# Substitutions in a nanobody against restriction endonuclease subunit S

The target is restriction endonuclease subunit S from Coriobacteriia.

Target sequence: MSSYYEKIGDGDPFCIDDELPFELPDGWAWSRLGSLCEYLHRGKTPKYSDVRKYPVFAQKCNQPTHITLEKVKFADPTSISRYGDECYLRDDDIVVNSTGAGTLGRVGLFHETILGAWPCIVPDSHVTTIRCVNRLFAPYVYRLLKSPVGQWLISSKQTGSTNQKELPATEVARFLVPVPPIKEQRRISTQTEVTLRALGV

Starting nanobody, numbered sequentially along the chain: QVQLVESGGGLVQAGGSLRLSCAASGFTFSPISEAWYRQAPGKEREWVAAILTYGGLTKYADSVKGRFTISRDNAKNTVYLQMNSLKPEDTAVYYCYVLSIYEYWGQGTQVTVSA

Structure prediction before any mutation:
């Protein structure tokens, strides 16, 4: 498949071949990351509390090799109740550090088992949540973003000065990511519409 | 079944050279990228070099730039790491890494650089 098109709303499709970051092997196709997601948003920092009931997923929770909640801060109980259901982290959510000179671009794959007895967790304003429509893709997207290729792509899309670099959620949504084989290779990518088609092998 | 077989490690004096190889087989889908990582005793595994399977774009960790070269022989489905001007701090187990739908790791090959 040699040409890719993007459609924004009801507008005419337009070719995006000039944006493609590199050549893919046969059978792979490009897609916008946002088009694969049902939720892709930066978190919102709650009011903190000494009540150790509702942990907050902060930059420190993303370690280079794993997620840890050992040194978490906790949300005030009244602050956490103001979050919509979609803001709570769920199994197979991907969490990406959006700021931090030494930690920006770190990627974690969230599993609810890490919570132990804690009932829920929300990310703070320095962490972006990526939630795939097809959750079977989440482990793959995590591996891609964590890999040298993904880290190179993340590094190329950072904004701001050397000491205040940021990875906006809008740039994360626009990442062109390789998607495993779909026999029909034409894709139209939009801000509001994604169709993934799996044909037999 | 996917297999990655590393070779070419060994003992070498500082300033010397080694060439690591990683022969890959068994993929259902062509991989996107290959890389080398290394792990010194008591340290976390760290990335060394990466290559895109198609297009040949290469990237290197700052600690090895100018000394190491990653390359690929598409006919042999083999990835190489040419390591020149070796230093004692390059001593580690070196792992081949391949990204496809899944990630795959080799078993590692020991590189020891004596002073």
């Amino acid at each position: 498949m040699s040409s890719y098109y993007e459609k924004i709303g009801d507008g005419d499709p337009f070719c995006i071949d000039d944006e493609l970051p590199f050549e893919l092997p046969d059978g792979w196709a490009w897609s916008r990351l946002g088009s694969l997601c049902e939720y892709l948003h930066r978190g919102k920092t709650p009011k903190y509390s000494d009540v150790r009931k509702y942990p907050v997923f902060a930059q420190k929770c993303n370690q280079p090799t794993h997620i840890t909640l050992e040194k978490v801060k906790f949300a005030d109980p009244t602050s956490i109740s103001r979050y919509g259901d979609e803001c709570y982290l769920r199994d197979d959510d991907i969490v990406v550090n959006s700021t931090g000179a030494g930690t920006l671009g770190r990627v974690g794959l969230f599993h609810e088992t890490i919570l132990g007895a804690w009932p829920c967790i929300v990310p703070d304003s320095h962490v972006t949540t990526i939630r795939c429509v097809n959750r079977l893709f989440a482990p793959y997207v995590y591996r891609l973003l964590k890999s040298p290729v993904g880290q190179w792509l993340i590094s190329s899309k950072q904004t701001g000065s050397t000491n205040q670099k940021e990875l906006p959620a809008t740039e994360v949504a626009r990442f062109l990511v390789p998607v495993p084989p779909i026999k029909e290779q034409r894709r139209i990518s939009t801000q509001t519409e994604v169709t993934l088609r799996a044909l037999g092998v | 079944q996917v297999q990655l077989v590393e070779s070419g490690g060994g003992l070498v004096q500082a300033g010397g050279s080694l060439r690591l190889s990683c022969a890959a087989s068994g993929f259902t889908f062509s991989p996107i990228s290959e890389a080398w990582y290394r792990q010194a005793p008591g340290k976390e595994r760290e990335w060394v070099a990466a290559i895109l399977t198609y297009g040949g774009l290469t990237k290197y960790a700052d600690s090895v730039k100018g000394r190491f070269t990653i390359s690929r022989d598409n006919a042999k489905n083999t990835v190489y790491l040419q390591m020149n001007s070796l230093k004692p701090e390059d001593t580690a187990v070196y792992y081949c890494y391949v990204l496809s739908i899944y990630e795959y790791w080799g078993q590692g090959t020991q590189v020891t650089v004596s002073a």

Every structure here is modelled, and every effect on binding is predicted from those models rather than measured.

## p.Leu57Arg, p.Leu99Tyr and p.Ile101Leu

In the parent, meaning the best design so far, Leu57 of CDR2 has no steady partner. In CDR3, Leu99 touches target Leu144, and Ile101 meets target Trp28 and Pro180. With these substitutions, would binding get stronger?

No, it is predicted to weaken greatly. The mutant cannot be placed reliably on the target. Tyrosine may fit poorly beside target Leu144, but no substitution is isolated.

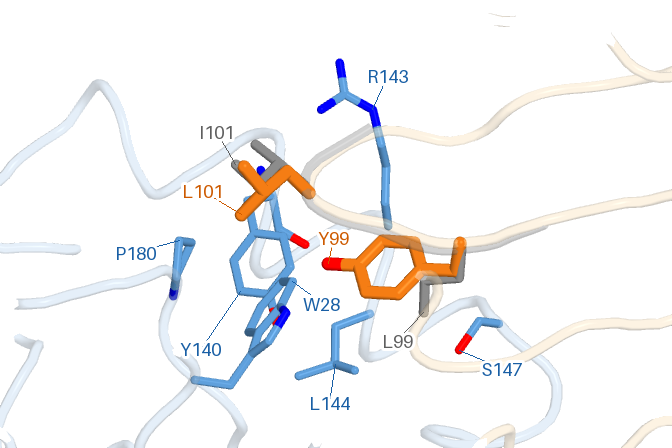
Substitutions p.Ile101Leu and p.Leu99Tyr, overlaid on the parent's pose near target Trp28, Leu144 and Pro180, with old side chains gray, new ones orange and target residues blue. In every panel, a dashed line is a polar contact in that particular model; some don't hold up in repeat predictions, and the text doesn't count them.

## p.Ser33Val and p.Tyr97Lys

Ser33 in CDR1 grazes target Val149, while Tyr97 in CDR3 brushes target Arg143 and Ser147. How would binding shift?

It would likely weaken sharply, and the pose becomes uncertain. Lysine may bring an unwelcome positive charge toward target Arg143, or valine may crowd its neighbours.

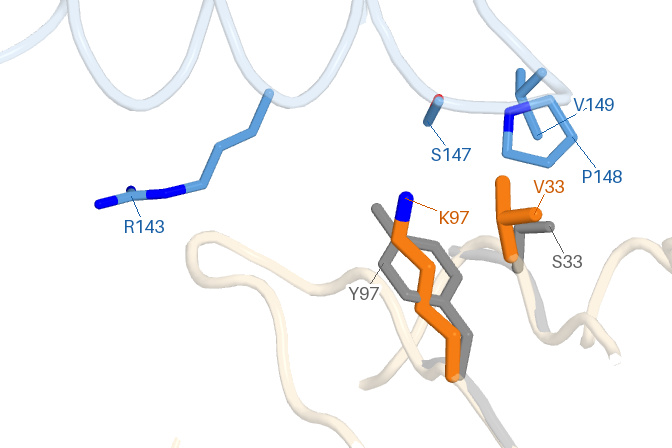
Substitutions p.Ser33Val and p.Tyr97Lys, overlaid on the parent's pose near target Arg143 and Val149.

## p.Ser30Pro and p.Tyr54Phe

Ser30 in CDR1 and Tyr54 in CDR2 both rest against target Pro25, and Ser30 makes a backbone hydrogen bond to target Trp28. Would these substitutions tighten or loosen the grip?

Loosen it, the prediction says. Both new residues still reach target Pro25, but the hydrogen bond disappears. Proline restricts the backbone and lacks an amide hydrogen, which could explain the loss, though the missing tyrosine hydroxyl may also matter.

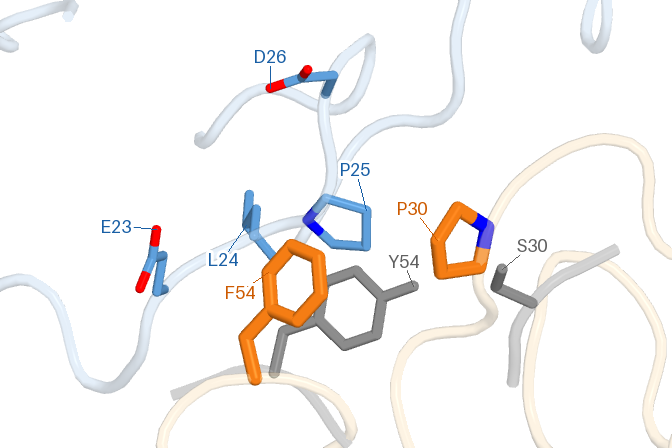
Substitutions p.Tyr54Phe and p.Ser30Pro beside target Glu23 through Asp26.

## p.Leu99Trp and p.Tyr102Leu

In CDR3, Leu99 lies against target Leu144, and Tyr102 only skims target Arg143. Where does this mutant stand relative to the parent?

Far behind in predicted binding, with no dependable placement. Tryptophan, like tyrosine, may be the wrong shape for leucine's place, although removing the ring at 102 could contribute.

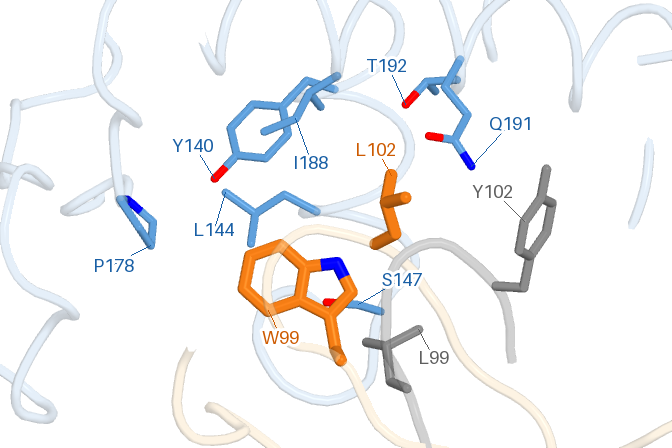
Substitutions p.Leu99Trp and p.Tyr102Leu, shown with target Tyr140, Leu144 and Ser147.

## p.Lys59Phe and p.Ile101Leu

Lys59 in CDR2 leans on target Trp152, and Ile101 touches target Trp28 and Pro180. Is this pair favourable for binding?

Yes, strongly favourable in the model, and the mutant becomes the parent. Phe59 keeps the contact with target Trp152, offering an uncharged, greasy surface. Leu101 retains target Pro180, trades Trp28 for Tyr140, and gains a backbone hydrogen bond to target Arg143. Leucine branches farther from the backbone than isoleucine, perhaps letting the loop settle closer. Either substitution could drive the gain, and the first mutant's setback now seems likelier to come from position 57 or 99.

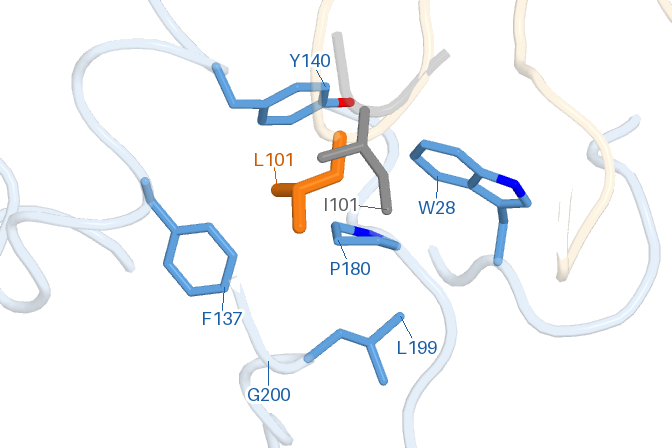
Substitution p.Ile101Leu, shown with target Trp28, Tyr140 and Pro180.

## p.Ser30Asn and p.Ile32Leu

In CDR1, Ser30 touches target Pro25 and hydrogen-bonds through the backbone to target Trp28. Ile32 sits against target Trp28 and Pro178. Is this mutant a better binder than the parent?

Yes, it is predicted to be better, and both substitutions carry forward. Asn30 and Leu32 preserve those contacts. Elsewhere, Phe59 picks up target Val149, while Leu99 loses touch with target Arg143. Leucine may fit the hydrophobic patch more snugly, but the contacts do not settle the cause.

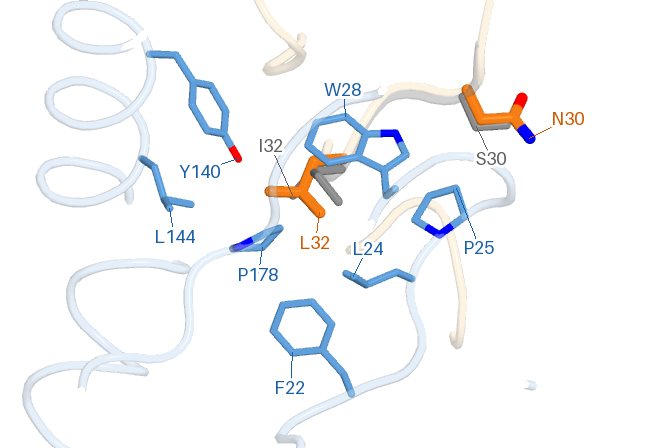
Substitutions p.Ile32Leu and p.Ser30Asn beside target Pro25, Trp28 and Pro178.

## p.Ser33Arg, p.Leu52Asp and p.Tyr97Arg

Leu52 in CDR2 nestles against target Phe22 and Val149. Ser33 just reaches that valine, and Tyr97 grazes target Arg143. Would these substitutions strengthen binding?

No, predicted binding falls steeply, and no reliable pose emerges. Burying charge against nonpolar groups costs hydration, a plausible problem at 33 and 52. Arg97 might also repel target Arg143.

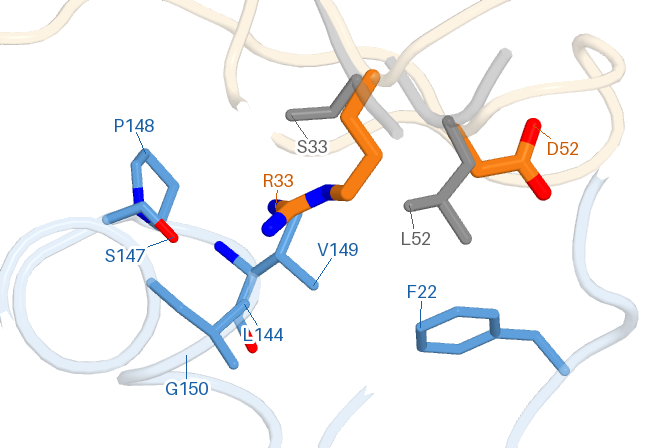
Substitutions p.Ser33Arg and p.Leu52Asp, overlaid on the parent's pose near target Phe22 and Val149.

## p.Tyr97Arg and p.Ser100Gly

These CDR3 contacts are light: Tyr97 with target Arg143, and Ser100 with target Trp28 and Tyr140. Which way would binding move?

It would probably weaken a great deal, and the model cannot settle on a placement. Again a positive charge replaces a tyrosine near target Arg143, and glycine may additionally make the loop too flexible.

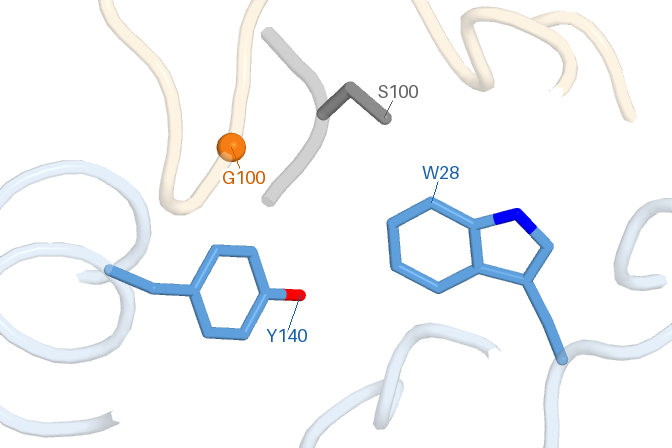
Substitution p.Ser100Gly, overlaid on the parent's pose near target Trp28 and Tyr140.

## p.Leu99Ile and p.Ser100Pro

Leu99 presses on target Leu144, while Ser100 brushes target Trp28 and Tyr140. Does the grip tighten or loosen?

It is expected to loosen considerably. Ile99 leaves target Leu144 for Ser147 and Pro148. Pro100 meets target Tyr140, Arg143 and Leu144, with a backbone hydrogen bond to the arginine. Leu32 gains target Phe22, Leu101 touches target Glu184, and Tyr102 hydrogen-bonds to that glutamate. These additions do not explain the decline, but displacing residue 99 might.

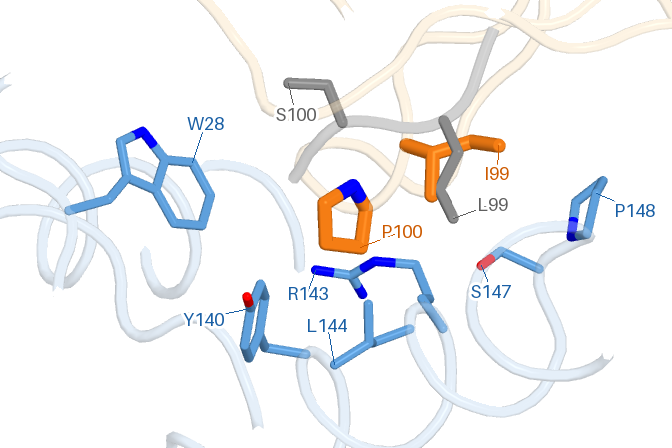
Substitutions p.Ser100Pro and p.Leu99Ile beside target Tyr140, Arg143, Leu144 and Pro148.

## p.Leu32Ser and p.Glu103Asn

Leu32 covers target Trp28 and Pro178, and Glu103 in CDR3 lies along target Arg143. Does this mutant come out ahead of the parent or behind?

Far behind in predicted binding, and its position on the target is unresolved. Serine probably leaves the hydrophobic patch underfilled, while asparagine gives up both reach and negative charge.

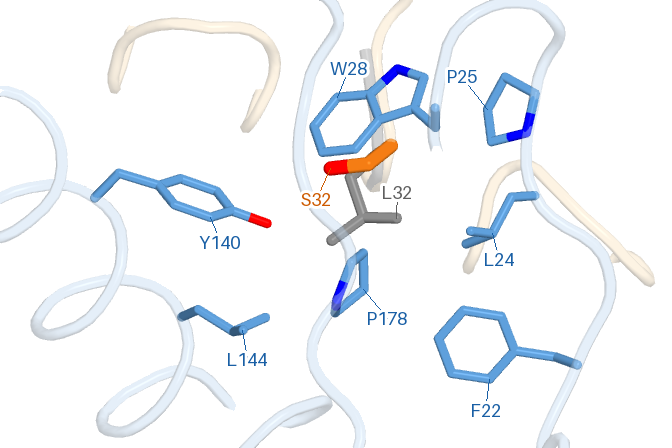
Substitution p.Leu32Ser, overlaid on the parent's pose near target Trp28 and Pro178.

## p.Leu99Ile and p.Ser100Lys

The parent still has Leu99 on target Leu144 and Ser100 at the edge of target Trp28 and Tyr140. Is this combination favourable?

No, it is computed to be very unfavourable. Ile99 touches target Arg143 instead of Leu144, and Lys100 reaches target Pro25 and Trp28. Ser33 closes on target Val149, but Asn30 loses its backbone hydrogen bond to target Trp28. Lysine may disturb CDR1. Both Ile99 mutants also lose that residue's contact with target Leu144, suggesting that side-chain shape matters there.

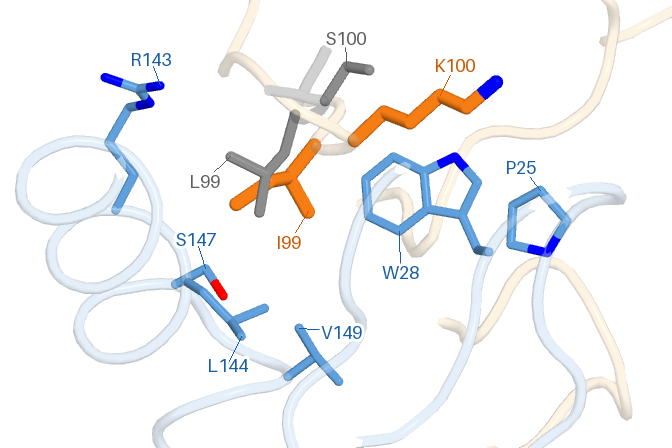
Substitutions p.Leu99Ile and p.Ser100Lys beside target Pro25, Trp28, Arg143 and Leu144.

## p.Phe59Ile, p.Ser100Ala and p.Glu103Gln

Phe59 contacts target Val149 and Trp152, Ser100 skims target Trp28 and Tyr140, and Glu103 adjoins target Arg143. Does this mutant bind better than the parent?

No, they are predicted to be on par, so the parent stays. Each new residue keeps its predecessor's partners. Unless effects cancel, position 59 needs no aromatic ring, 100 no hydroxyl, and 103 no charge. That makes lost charge a less likely explanation for the Asn103 mutant's decline.

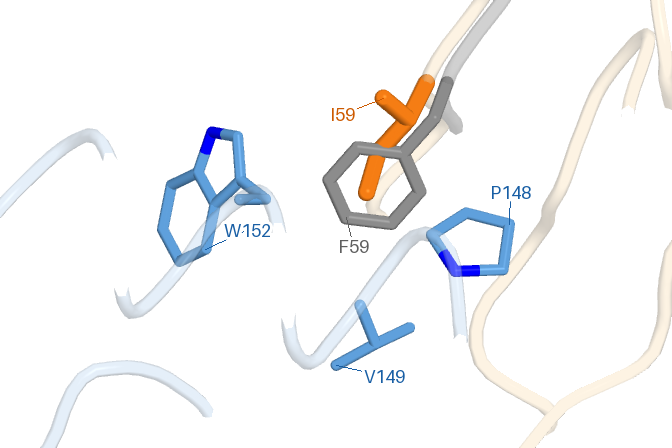
Substitution p.Phe59Ile beside target Pro148, Val149 and Trp152.

## p.Phe29Leu and p.Leu99Lys

Phe29 in CDR1 spans target Trp28, Pro180 and Pro181, and Leu99 meets target Leu144. Would this pair make binding stronger?

No, the model expects much weaker binding and finds no trustworthy pose. Aromatic faces sit well against proline rings, and leucine offers no such face. Lys99 may also put charge where a nonpolar contact belongs.

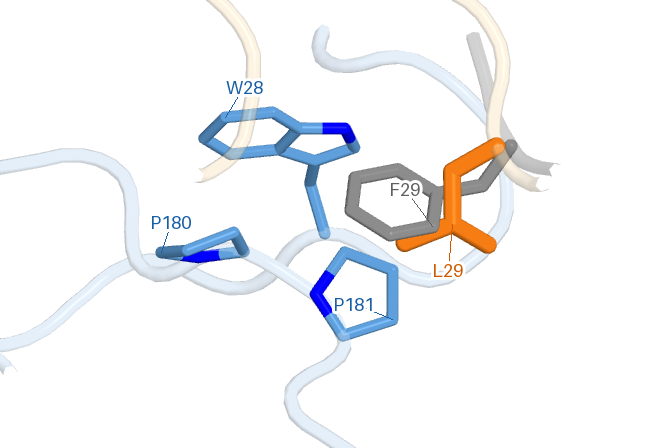
Substitution p.Phe29Leu, overlaid on the parent's pose near target Trp28, Pro180 and Pro181.

## p.Asn30Ser, p.Tyr54Lys and p.Phe59Ile

Asn30 touches target Pro25 and makes the backbone hydrogen bond to target Trp28. Tyr54 runs along target Glu23, Leu24 and Pro25, and Phe59 meets target Val149 and Trp152. How would binding respond?

It would probably strengthen, and this mutant becomes the parent. Ser30 and Lys54 keep the existing contacts. Ile59 retains target Trp152 and exchanges Val149 for Pro148, while Leu99 regains target Arg143. Lysine may suit the acidic loop bearing target Glu23 and Asp26, though no salt bridge appears and no substitution is isolated.

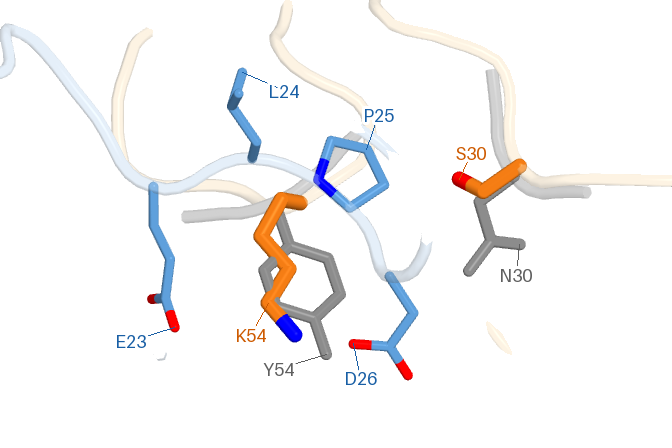
Substitutions p.Tyr54Lys and p.Asn30Ser beside target Glu23 through Asp26.

## p.Ser33Val, p.Leu99Arg and p.Leu101Ser

Ser33 grazes target Val149, and Leu99 touches target Arg143 and Leu144. Leu101 contacts target Tyr140 and Pro180, with a backbone hydrogen bond to target Arg143. Would the grip tighten or loosen?

It is predicted to loosen drastically, with no clear pose remaining. Arg99 may repel target Arg143, Ser101 sheds hydrophobic surface, and Val33 may again be too bulky.

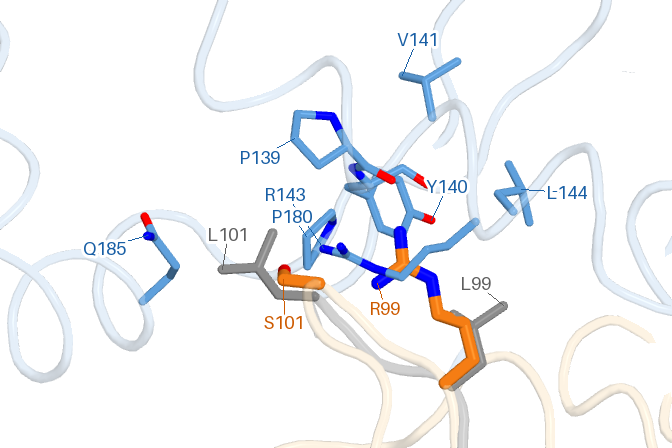
Substitutions p.Leu99Arg and p.Leu101Ser, overlaid on the parent's pose near target Tyr140, Arg143, Leu144 and Pro180.

## What the target wants from a binder

The best design carries p.Ile32Leu, p.Tyr54Lys, p.Lys59Ile and p.Ile101Leu, with serine restored at 30. Its interface is modelled confidently, and its predicted binding is far better than the start's.

Final sequence: QVQLVESGGGLVQAGGSLRLSCAASGFTFSPLSEAWYRQAPGKEREWVAAILTKGGLTIYADSVKGRFTISRDNAKNTVYLQMNSLKPEDTAVYYCYVLSLYEYWGQGTQVTVSA

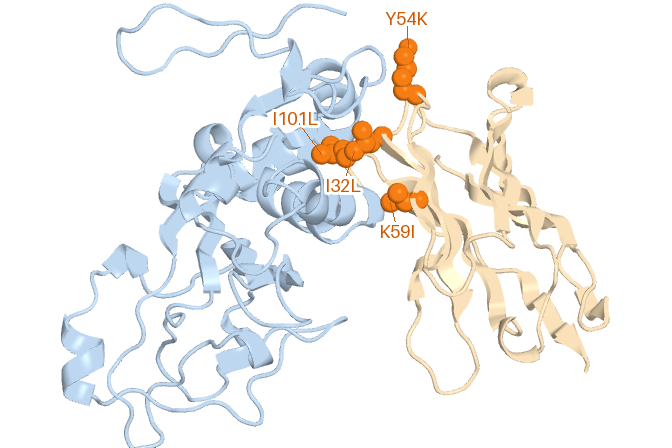
The final complex, with the target pale blue, the binder pale orange and side chains differing from the start as orange spheres.

The predictions favor a largely hydrophobic interface. In CDR1, they favor aromatic Phe29 against target Trp28, Pro180 and Pro181, and Leu32 against target Trp28 and Pro178. Serine or asparagine at 30 preserves the backbone hydrogen bond to target Trp28.

In CDR2, they favor nonpolar Leu52 against target Phe22 and Val149, isoleucine or phenylalanine at 59 against target Trp152, and possibly lysine at 54 beside the acidic loop. The binder's unchanged Trp47 and Ala50 cover target Pro148, Leu57 reaches target Trp152, and framework Glu44 hydrogen-bonds to target Thr65.

In CDR3, they favor Leu99 on target Leu144, Leu101 against target Tyr140 and Pro180, serine or alanine at 100, and glutamate or glutamine at 103 beside target Arg143.

The predictions argue against replacing Leu99, enlarging Ser33, placing proline at 30, putting positive charge at 97, or making the hydrophobic anchors polar. Because every mutant combines substitutions, these preferences remain inferences.